Biochemist: The target is beta-hydroxyacyl-ACP dehydratase from Verrucomicrobiota: MDRKLNRQEIEALMPHGDPFLFIDSAEIGIGSAKMKYKTRGDEFFFKGHFKNNPIFPATLMMEAVGQLGVLYLLASPDPAIEKPVDPKKIFFISSDNARCSRFCRPGETLDIELKVSRIRRPLFLFEGMSSVGGERASFVEKITLTFDYKS

The starting minibinder is: PSYPEIALKAFSDLYDNGEHDAANIAQAIYELIAVGRSMGVSEDDIEDSIIEGYEKAEAAWLRRQ

The predicted pose of the binder on its target:
């Protein structure tokens, strides 16, 4: 049974905030999660990425996948998460085999899906896929975060 | 030393020195992944060794508190 979160609820949970929070809404389940981010065009990176050719940076697609992983740890009903996770104890370790295949332009929505590979302290491993307009935009085979519970 | 022994020692050293905060644990994990890959250890075995080494080091430290 998925937990649905709006932007305000996500802001309250996440250590990330504007202008570096790339999740507008999410559905967080057991073993999986998904989220949406609607680009507006006034985001800070569109000014320079690229000059006169605004394109959502591929590296920020990967950031958004990682942010969904953080949200999973903080919000999922997954019984593998046995206690409340401390957002200050979540660290990015690695990402492997990332590919990009479609641009995301201003006004388009970035859709991200996360699939859990493994959760056992201190490691959380997952894969992520982003889509734009129903087409795959990026895929990350393995993202690794560390985490631990609140004291 | 075997890779599981390397992982256990890394976490045990942090606990023994009172340096087992989350940032230092994350740094040790960065180094363990790099070492495991350089030794030709499989990704699954690296993950298992990190998890088990962390659990063993923590359990041993808690028993001494």
């Amino acid at each position: 049974m998925d937990r649905k979160l709006n932007r305000q609820e996500i802001e309250a949970l996440m250590p990330h905030g504007d202008p570096f929070l790339f999740i507008d809404s999410a559905e967080i389940g057991i073993g999986s999660a998904k989220m949406k981010y609607k680009t507006r065009g006034d985001e800070f990176f569109f000014k320079g990425h690229f000059k006169n050719n605004p394109i959502f940076p591929a590296t920020l697609m990967m950031e958004a996948v990682g942010q969904l992983g953080v949200l999973y740890l903080l919000a999922s009903p997954d019984p593998a998460i046995e206690k409340p996770v401390d957002p200050k104890k979540i660290f990015f370790i690695s990402s492997d085999n990332a590919r990009c295949s479609r641009f995301c332009r201003p006004g388009e929505t970035l859709d991200i899906e996360l699939k859990v590979s493994r959760i056992r302290r201190p490691l959380f491993l997952f894969e992520g896929m982003s889509s734009v307009g129903g087409e795959r935009a990026s895929f990350v085979e393995k993202i690794t975060l560390t985490f631990d519970y609140k004291s | 030393p075997s890779y599981p022994e390397i992982a256990l020692k890394a976490f045990s050293d942090l606990y023994d020195n009172g340096e087992h905060d989350a940032a230092n644990i994350a740094q040790a994990i960065y180094e363990l992944i790099a070492v495991g890959r350089s030794m030709g250890v499989s990704e699954d075995d690296i993950e298992d060794s990190i998890i088990e080494g962390y659990e063993k080091a923590e359990a041993a430290w808690l028993r001494r508190q």

Structural biologist: All the structures and outcomes we discuss are computed predictions, not measurements.

Biochemist: Binder Glu58, on helix 3, forms a salt bridge with target Arg121. Could E58N boost the predicted affinity?

Structural biologist: No, it is predicted to reduce binding greatly, so the starting design remains the parent. The mutant cannot be placed reliably on the target, which leaves its contacts unknown. Asparagine is shorter and uncharged, and may offer Arg121 little in place of the salt bridge.

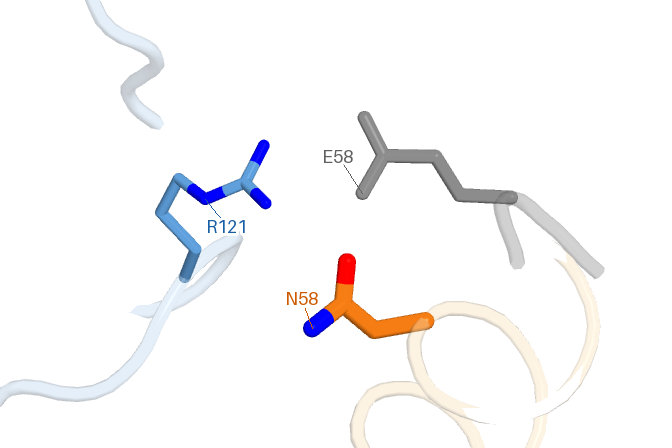
E58N overlaid on the parent's pose near target Arg121, with the old side chain gray, the new one orange and the target blue. The close-ups each come from a single predicted structure, whose polar contacts are dashed; the text counts only contacts that most of the models share.

Biochemist: Binder Ile51, on helix 3, lies against target Arg118, Arg120 and Leu123. Does I51R compromise recognition of the target?

Structural biologist: Yes, predicted recognition is severely compromised, and the parent stays. No trustworthy binding arrangement emerges. The likely trouble is that a positive charge replaces a hydrophobic side chain right beside the target's arginines.

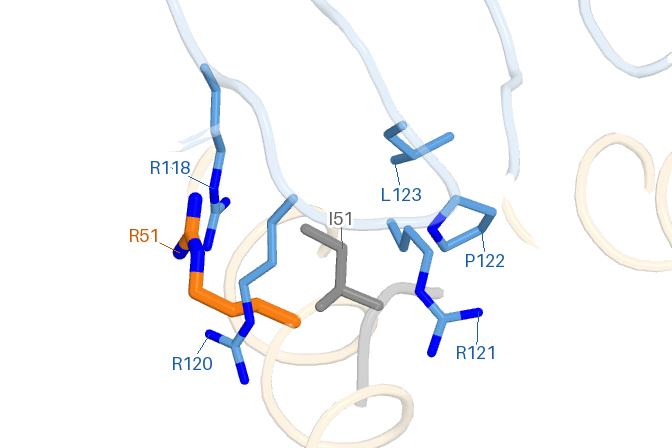
I51R overlaid on the parent's pose, with target Arg118, Arg120 and Leu123.

Biochemist: Does E58F, which gives up the salt bridge to target Arg121 for an aromatic ring, make the association less stable?

Structural biologist: No, modelled stability is about the same, and the parent is kept. Phe58 rests against Arg121. A broad ring may compensate for the lost charge pairing in a way that asparagine cannot.

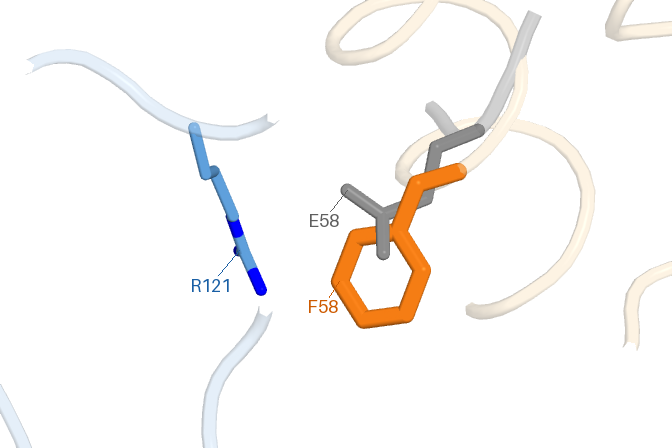
E58F beside target Arg121.

Biochemist: On helix 2, binder Ile29 touches target Ile93, Pro122, Leu123 and Thr146. Could I29V strengthen predicted binding?

Structural biologist: Yes, binding is expected to improve, and this mutant becomes the parent. Val29 keeps those neighbours except Pro122, which binder Ile25 now meets, while binder Tyr30 loses its hydrogen bond to the backbone of target Phe92. Removing one carbon may let the helix settle more comfortably on the target's strands.

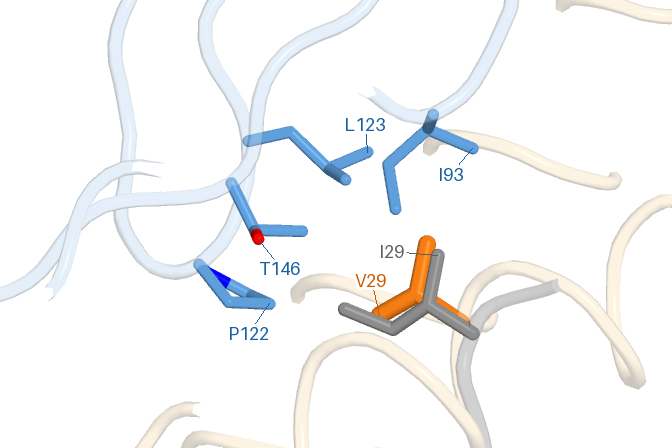
I29V among target Ile93, Pro122, Leu123 and Thr146.

Biochemist: In this parent, binder Ala22 on helix 2 contacts target Lys89. Does A22E impair recognition?

Structural biologist: Yes, recognition is predicted to suffer, so alanine stays. Glu22 touches target Lys89 and Phe91 but forms no salt bridge with the lysine. It also comes near target Asp148, and repulsion between the two acids probably outweighs the added contact.

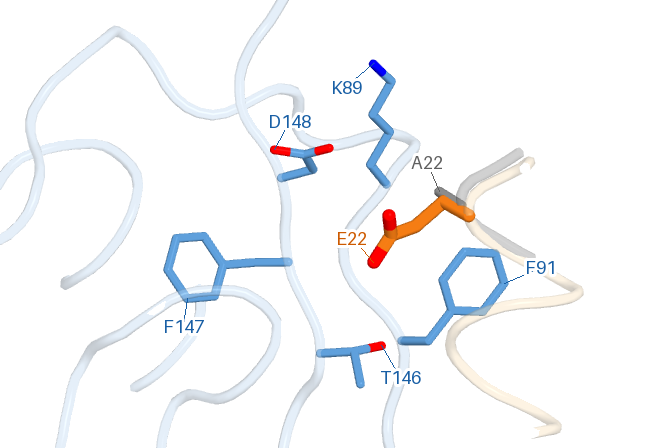
A22E with target Lys89, Phe91 and Asp148.

Biochemist: Binder Glu47, on helix 3, pairs with target Lys142 and leans on Leu123 and Leu125. Does E47W destabilize the association?

Structural biologist: Yes, the modelled association becomes far less stable, and the mutation is dropped. Trp47 touches the same target residues plus Arg118, but the salt bridge is gone, and binder Ile50 parts from target Pro122. Although binder Ala22 gains contact with target Phe91, the lost charge and added bulk seem to matter more.

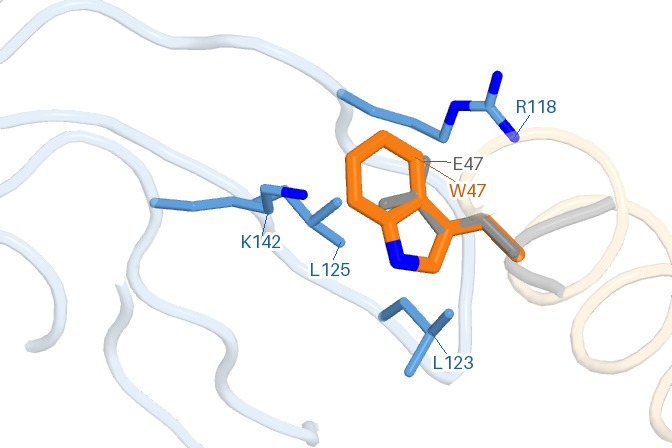
E47W with target Arg118, Leu123, Leu125 and Lys142.

Biochemist: Binder Ala26, on helix 2, sits against target Phe91. Could A26I raise the predicted affinity?

Structural biologist: No, computed binding falls sharply, and the parent stands. Ile26 reaches target Thr146 as well as Phe91, but binder Ala23, Ile25 and Val29 lose touch with target Phe91, Pro122 and Leu123, respectively. The branched side chain probably props the helix away from the surface.

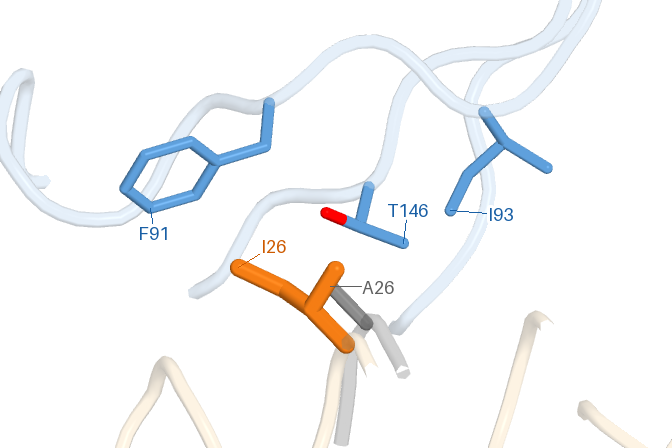
A26I near target Phe91, Ile93 and Thr146.

Biochemist: Binder Val35, also on helix 2, has no consistent contact with the target. Does V35A compromise recognition?

Structural biologist: No, predicted recognition improves, and V35A joins I29V in the new parent. Ala35 has no regular target partner either, though binder Ala22 now touches target Phe91. The effect may be indirect, since contacts at position 35 do not explain it.

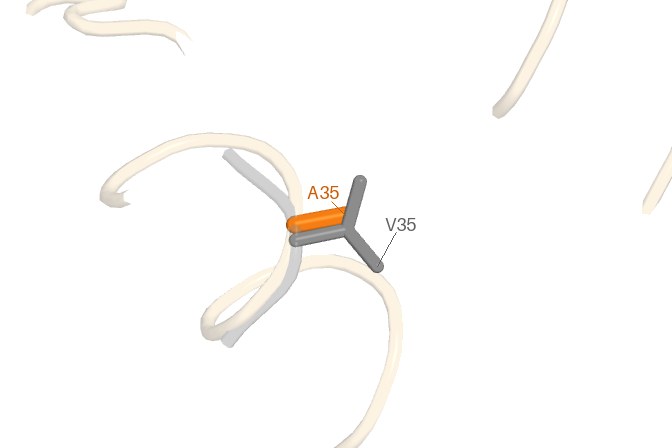
V35A, with no target residue near enough to show.

Biochemist: Binder Arg37, on helix 2, forms a salt bridge with target Asp96 but lies near the positive Lys142. Does R37Y make the complex less stable?

Structural biologist: Yes, it is predicted to be less stable, so arginine is retained. Tyr37 makes no lasting contact with the target. Pairing with Asp96 appears to be worth more than any relief from repulsion by Lys142.

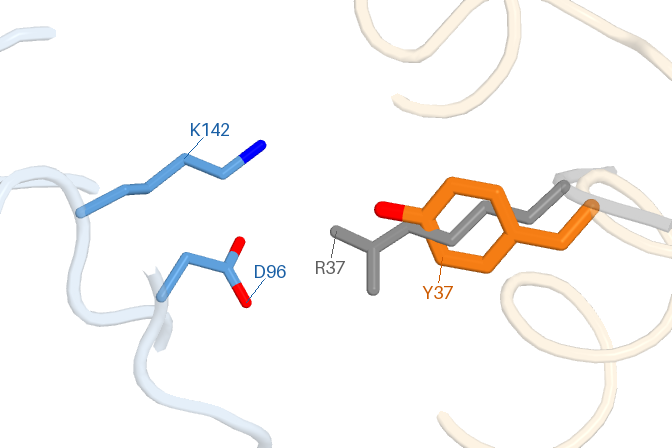
R37Y with target Asp96 and Lys142.

Biochemist: Could I51M boost predicted binding, at the spot where isoleucine meets target Arg118, Arg120 and Leu123?

Structural biologist: No, binding is expected to stay level, and the parent is unchanged. Met51 keeps the same partners, while binder Glu47 gains contact with target Arg118 and binder Glu58 nears the like charge of target Asp148. Unlike arginine, methionine is uncharged and hydrophobic, which is plausibly what this site needs.

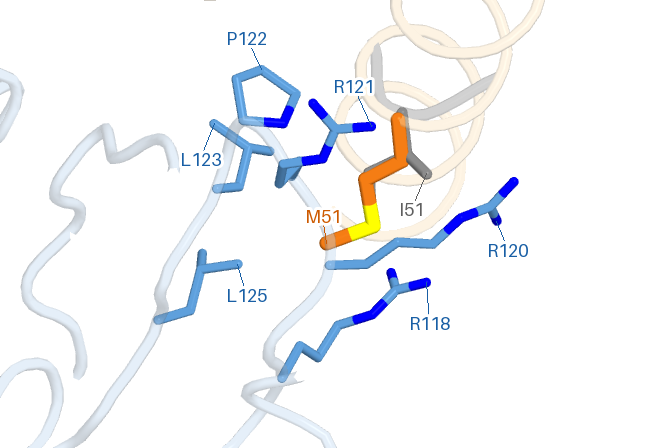
I51M among target Arg118, Arg120 and Leu123.

Biochemist: Binder Glu19 lies in a loop, without a regular partner on the target. Does E19V harm recognition?

Structural biologist: No, predicted recognition is essentially unaffected, and the mutation is not carried forward. Val19 does not engage the target either, which probably explains why removing the charge matters so little.

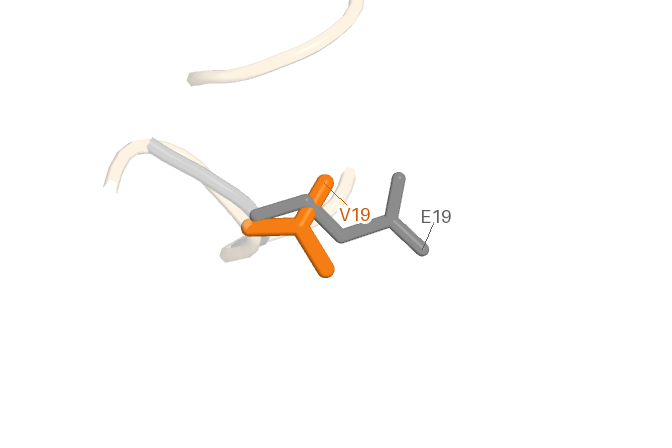
E19V, with no target residue close enough to appear.

Biochemist: Does A26F, which replaces the alanine against target Phe91 with an aromatic residue, make the association less stable?

Structural biologist: Yes, computed stability drops, and alanine stays. Phe26 contacts target Phe91 and Ile93, but binder Ala22 and Ala23 both leave Phe91, and binder Val29 trades target Leu123 for Pro122. As with isoleucine, a larger residue here seems to gain contacts at its neighbours' expense.

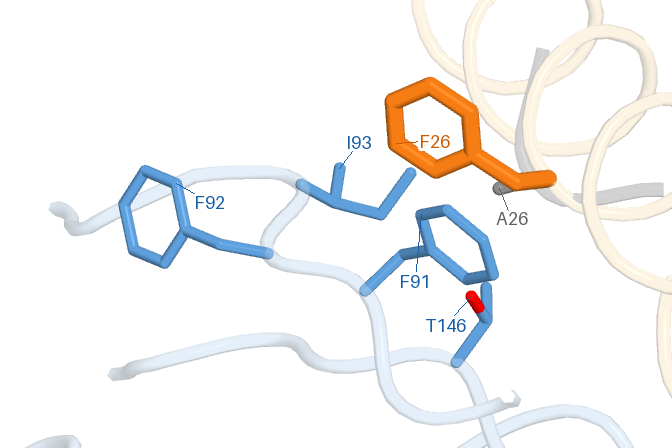
A26F with target Phe91, Phe92, Ile93 and Thr146.

Biochemist: Binder Glu55, on helix 3, makes a salt bridge with target Arg120. Could E55Q increase the predicted affinity?

Structural biologist: No, modelled binding stays about level, so the parent is kept. Gln55 instead forms a hydrogen bond to the backbone of target Arg121, which may offset the lost salt bridge.

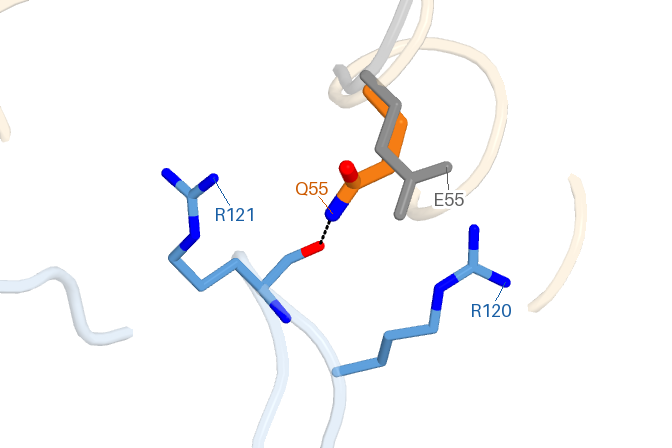
E55Q beside target Arg120 and Arg121.

Biochemist: Binder Tyr30, on helix 2, rests on target Ile93. Does Y30I compromise recognition?

Structural biologist: No, recognition is predicted to be much the same, and tyrosine stays. Ile30 also touches Ile93, suggesting that this hydrophobic contact needs neither the ring nor the hydroxyl.

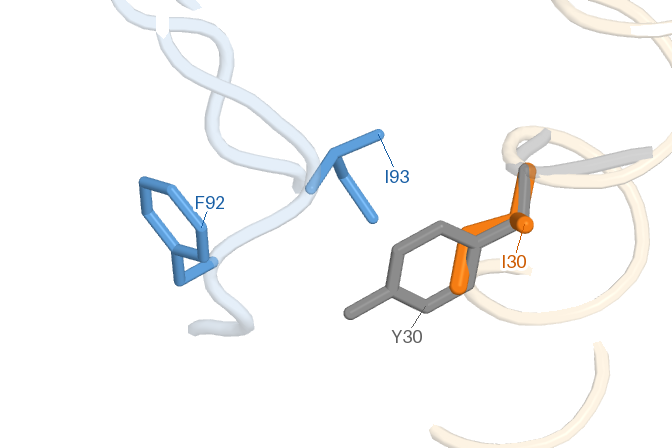
Y30I near target Phe92 and Ile93.

Biochemist: Binder Tyr54, on helix 3, lies along target Arg121 and Pro122 and hydrogen-bonds to Asp148. Does Y54D destabilize the complex?

Structural biologist: Yes, the predicted complex is less stable, and the parent stands. Asp54 gains a salt bridge with Arg121 and still touches Pro122, but the bond to Asp148 disappears. The new charge pair apparently cannot replace tyrosine's broad surface and long reach.

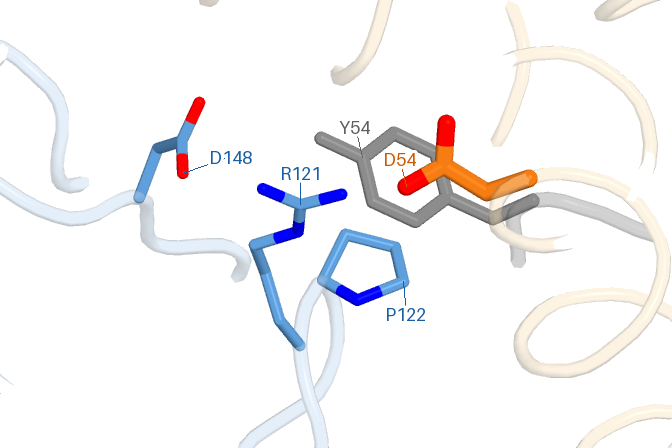
Y54D with target Arg121, Pro122 and Asp148.

Biochemist: Binder Val29 contacts target Ile93, Leu123 and Thr146. Could V29I, restoring the original residue with Ala35 now present, boost predicted binding?

Structural biologist: No, it is expected to reduce binding, so valine is retained. Ile29 regains target Pro122, but binder Ile25 and Ile50 both lose it, and binder Ala22 loses target Phe91. Again, the extra carbon seems to disturb the surrounding fit.

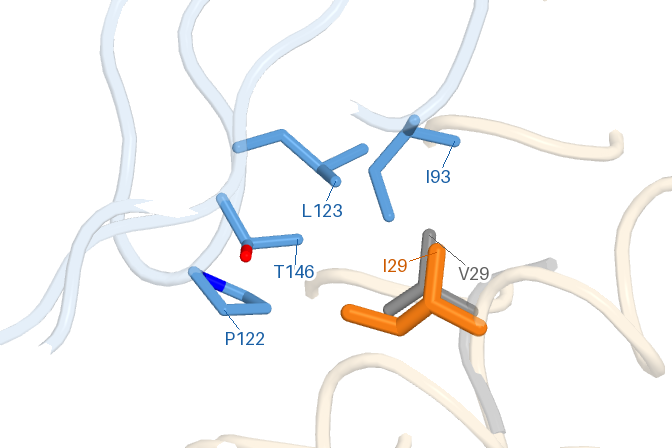
V29I among target Ile93, Pro122, Leu123 and Thr146.

Biochemist: Does Y30M, which puts a flexible chain where tyrosine touches target Ile93, impair recognition?

Structural biologist: No, computed recognition holds about steady, and the parent is unchanged. Met30 maintains the contact with Ile93, presumably supplying a comparable nonpolar surface.

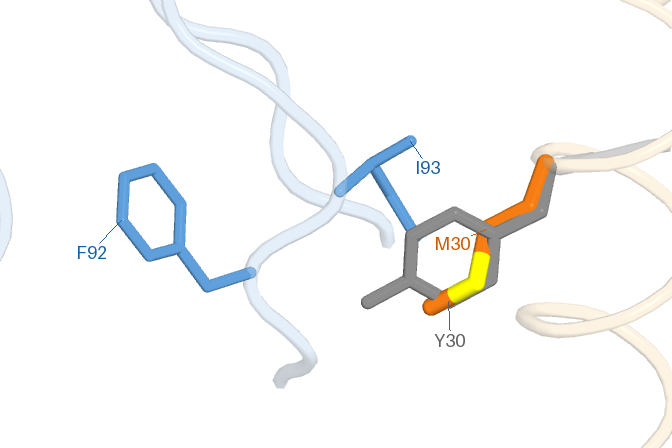
Y30M near target Phe92 and Ile93.

Biochemist: Y30V places a much shorter side chain at that same contact with target Ile93. Does it make the association less stable?

Structural biologist: No, predicted stability is about the same, and tyrosine again stays. Even Val30 reaches Ile93, so a modest hydrophobic group appears to be enough.

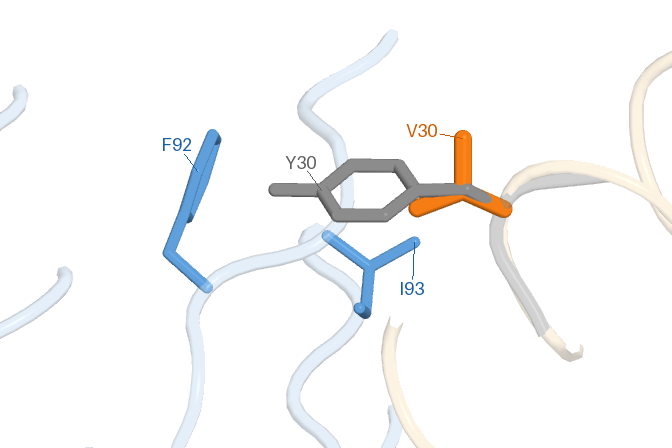
Y30V near target Phe92 and Ile93.

Biochemist: V29T swaps a methyl for a hydroxyl where valine meets target Ile93, Leu123 and Thr146. Could it raise the predicted affinity?

Structural biologist: No, binding is expected to stay level, and the parent is kept. Thr29 retains only Thr146, so the contacts alone do not explain the tolerance. Threonine is close to valine in shape, whereas isoleucine is larger, which suggests that size matters more here than hydrophobicity.

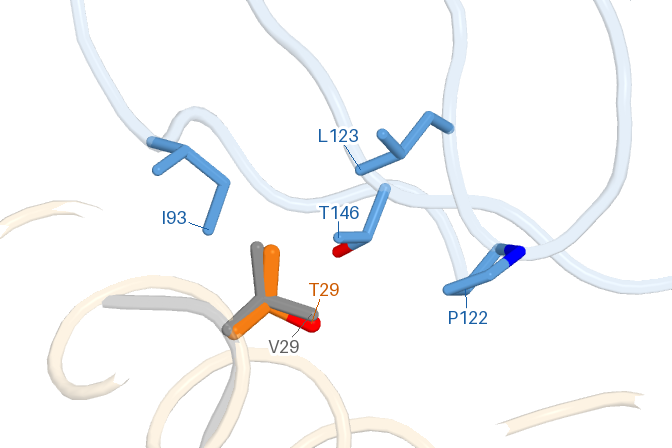
V29T with target Ile93, Pro122, Leu123 and Thr146.

Biochemist: Which design comes out best overall?

Structural biologist: The parent carrying I29V and V35A. Its interface is modelled with confidence, and it is predicted to bind far better than the starting design. Its sequence is: PSYPEIALKAFSDLYDNGEHDAANIAQAVYELIAAGRSMGVSEDDIEDSIIEGYEKAEAAWLRRQ

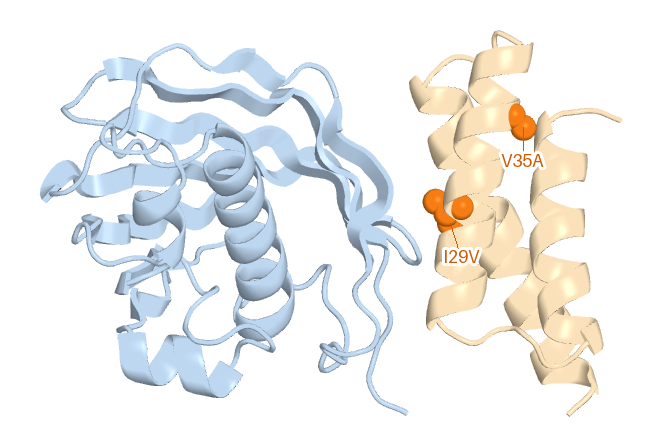
The whole final complex, with the target pale blue, the binder pale orange and the side chains from I29V and V35A as orange spheres.

Biochemist: So what does this target want from a binder?

Structural biologist: The predictions favor a close fit over the target's hydrophobic Phe91, Ile93, Pro122 and Leu123, with complementary charges around them. On binder helix 2, that means compact residues: alanine at 22 and 26, and valine or threonine at 29. Position 30 accepts hydrophobic side chains of several sizes, and Arg37 supplies the partner for target Asp96. Alanine is preferred to valine at 35, for reasons that remain unclear.

On helix 3, they favor isoleucine or methionine at 51, tyrosine at 54 to reach target Asp148, and glutamate at 47 to pair with target Lys142. Binder Glu43 and Asp48 also form salt bridges, with target Lys142 and Arg118, though no mutant tests their worth. The bridges at 55 and 58 look replaceable when another interaction takes over, as with Gln55 or Phe58.

The changes predicted to hurt are bulk at binder position 26, isoleucine at 29, an acid at 22 or 54, a positive charge at 51, and the loss of salt bridges through R37Y, E47W or E58N. A side chain that touches more of this target can still lower predicted binding, so judge it also by what happens to its neighbours' contacts.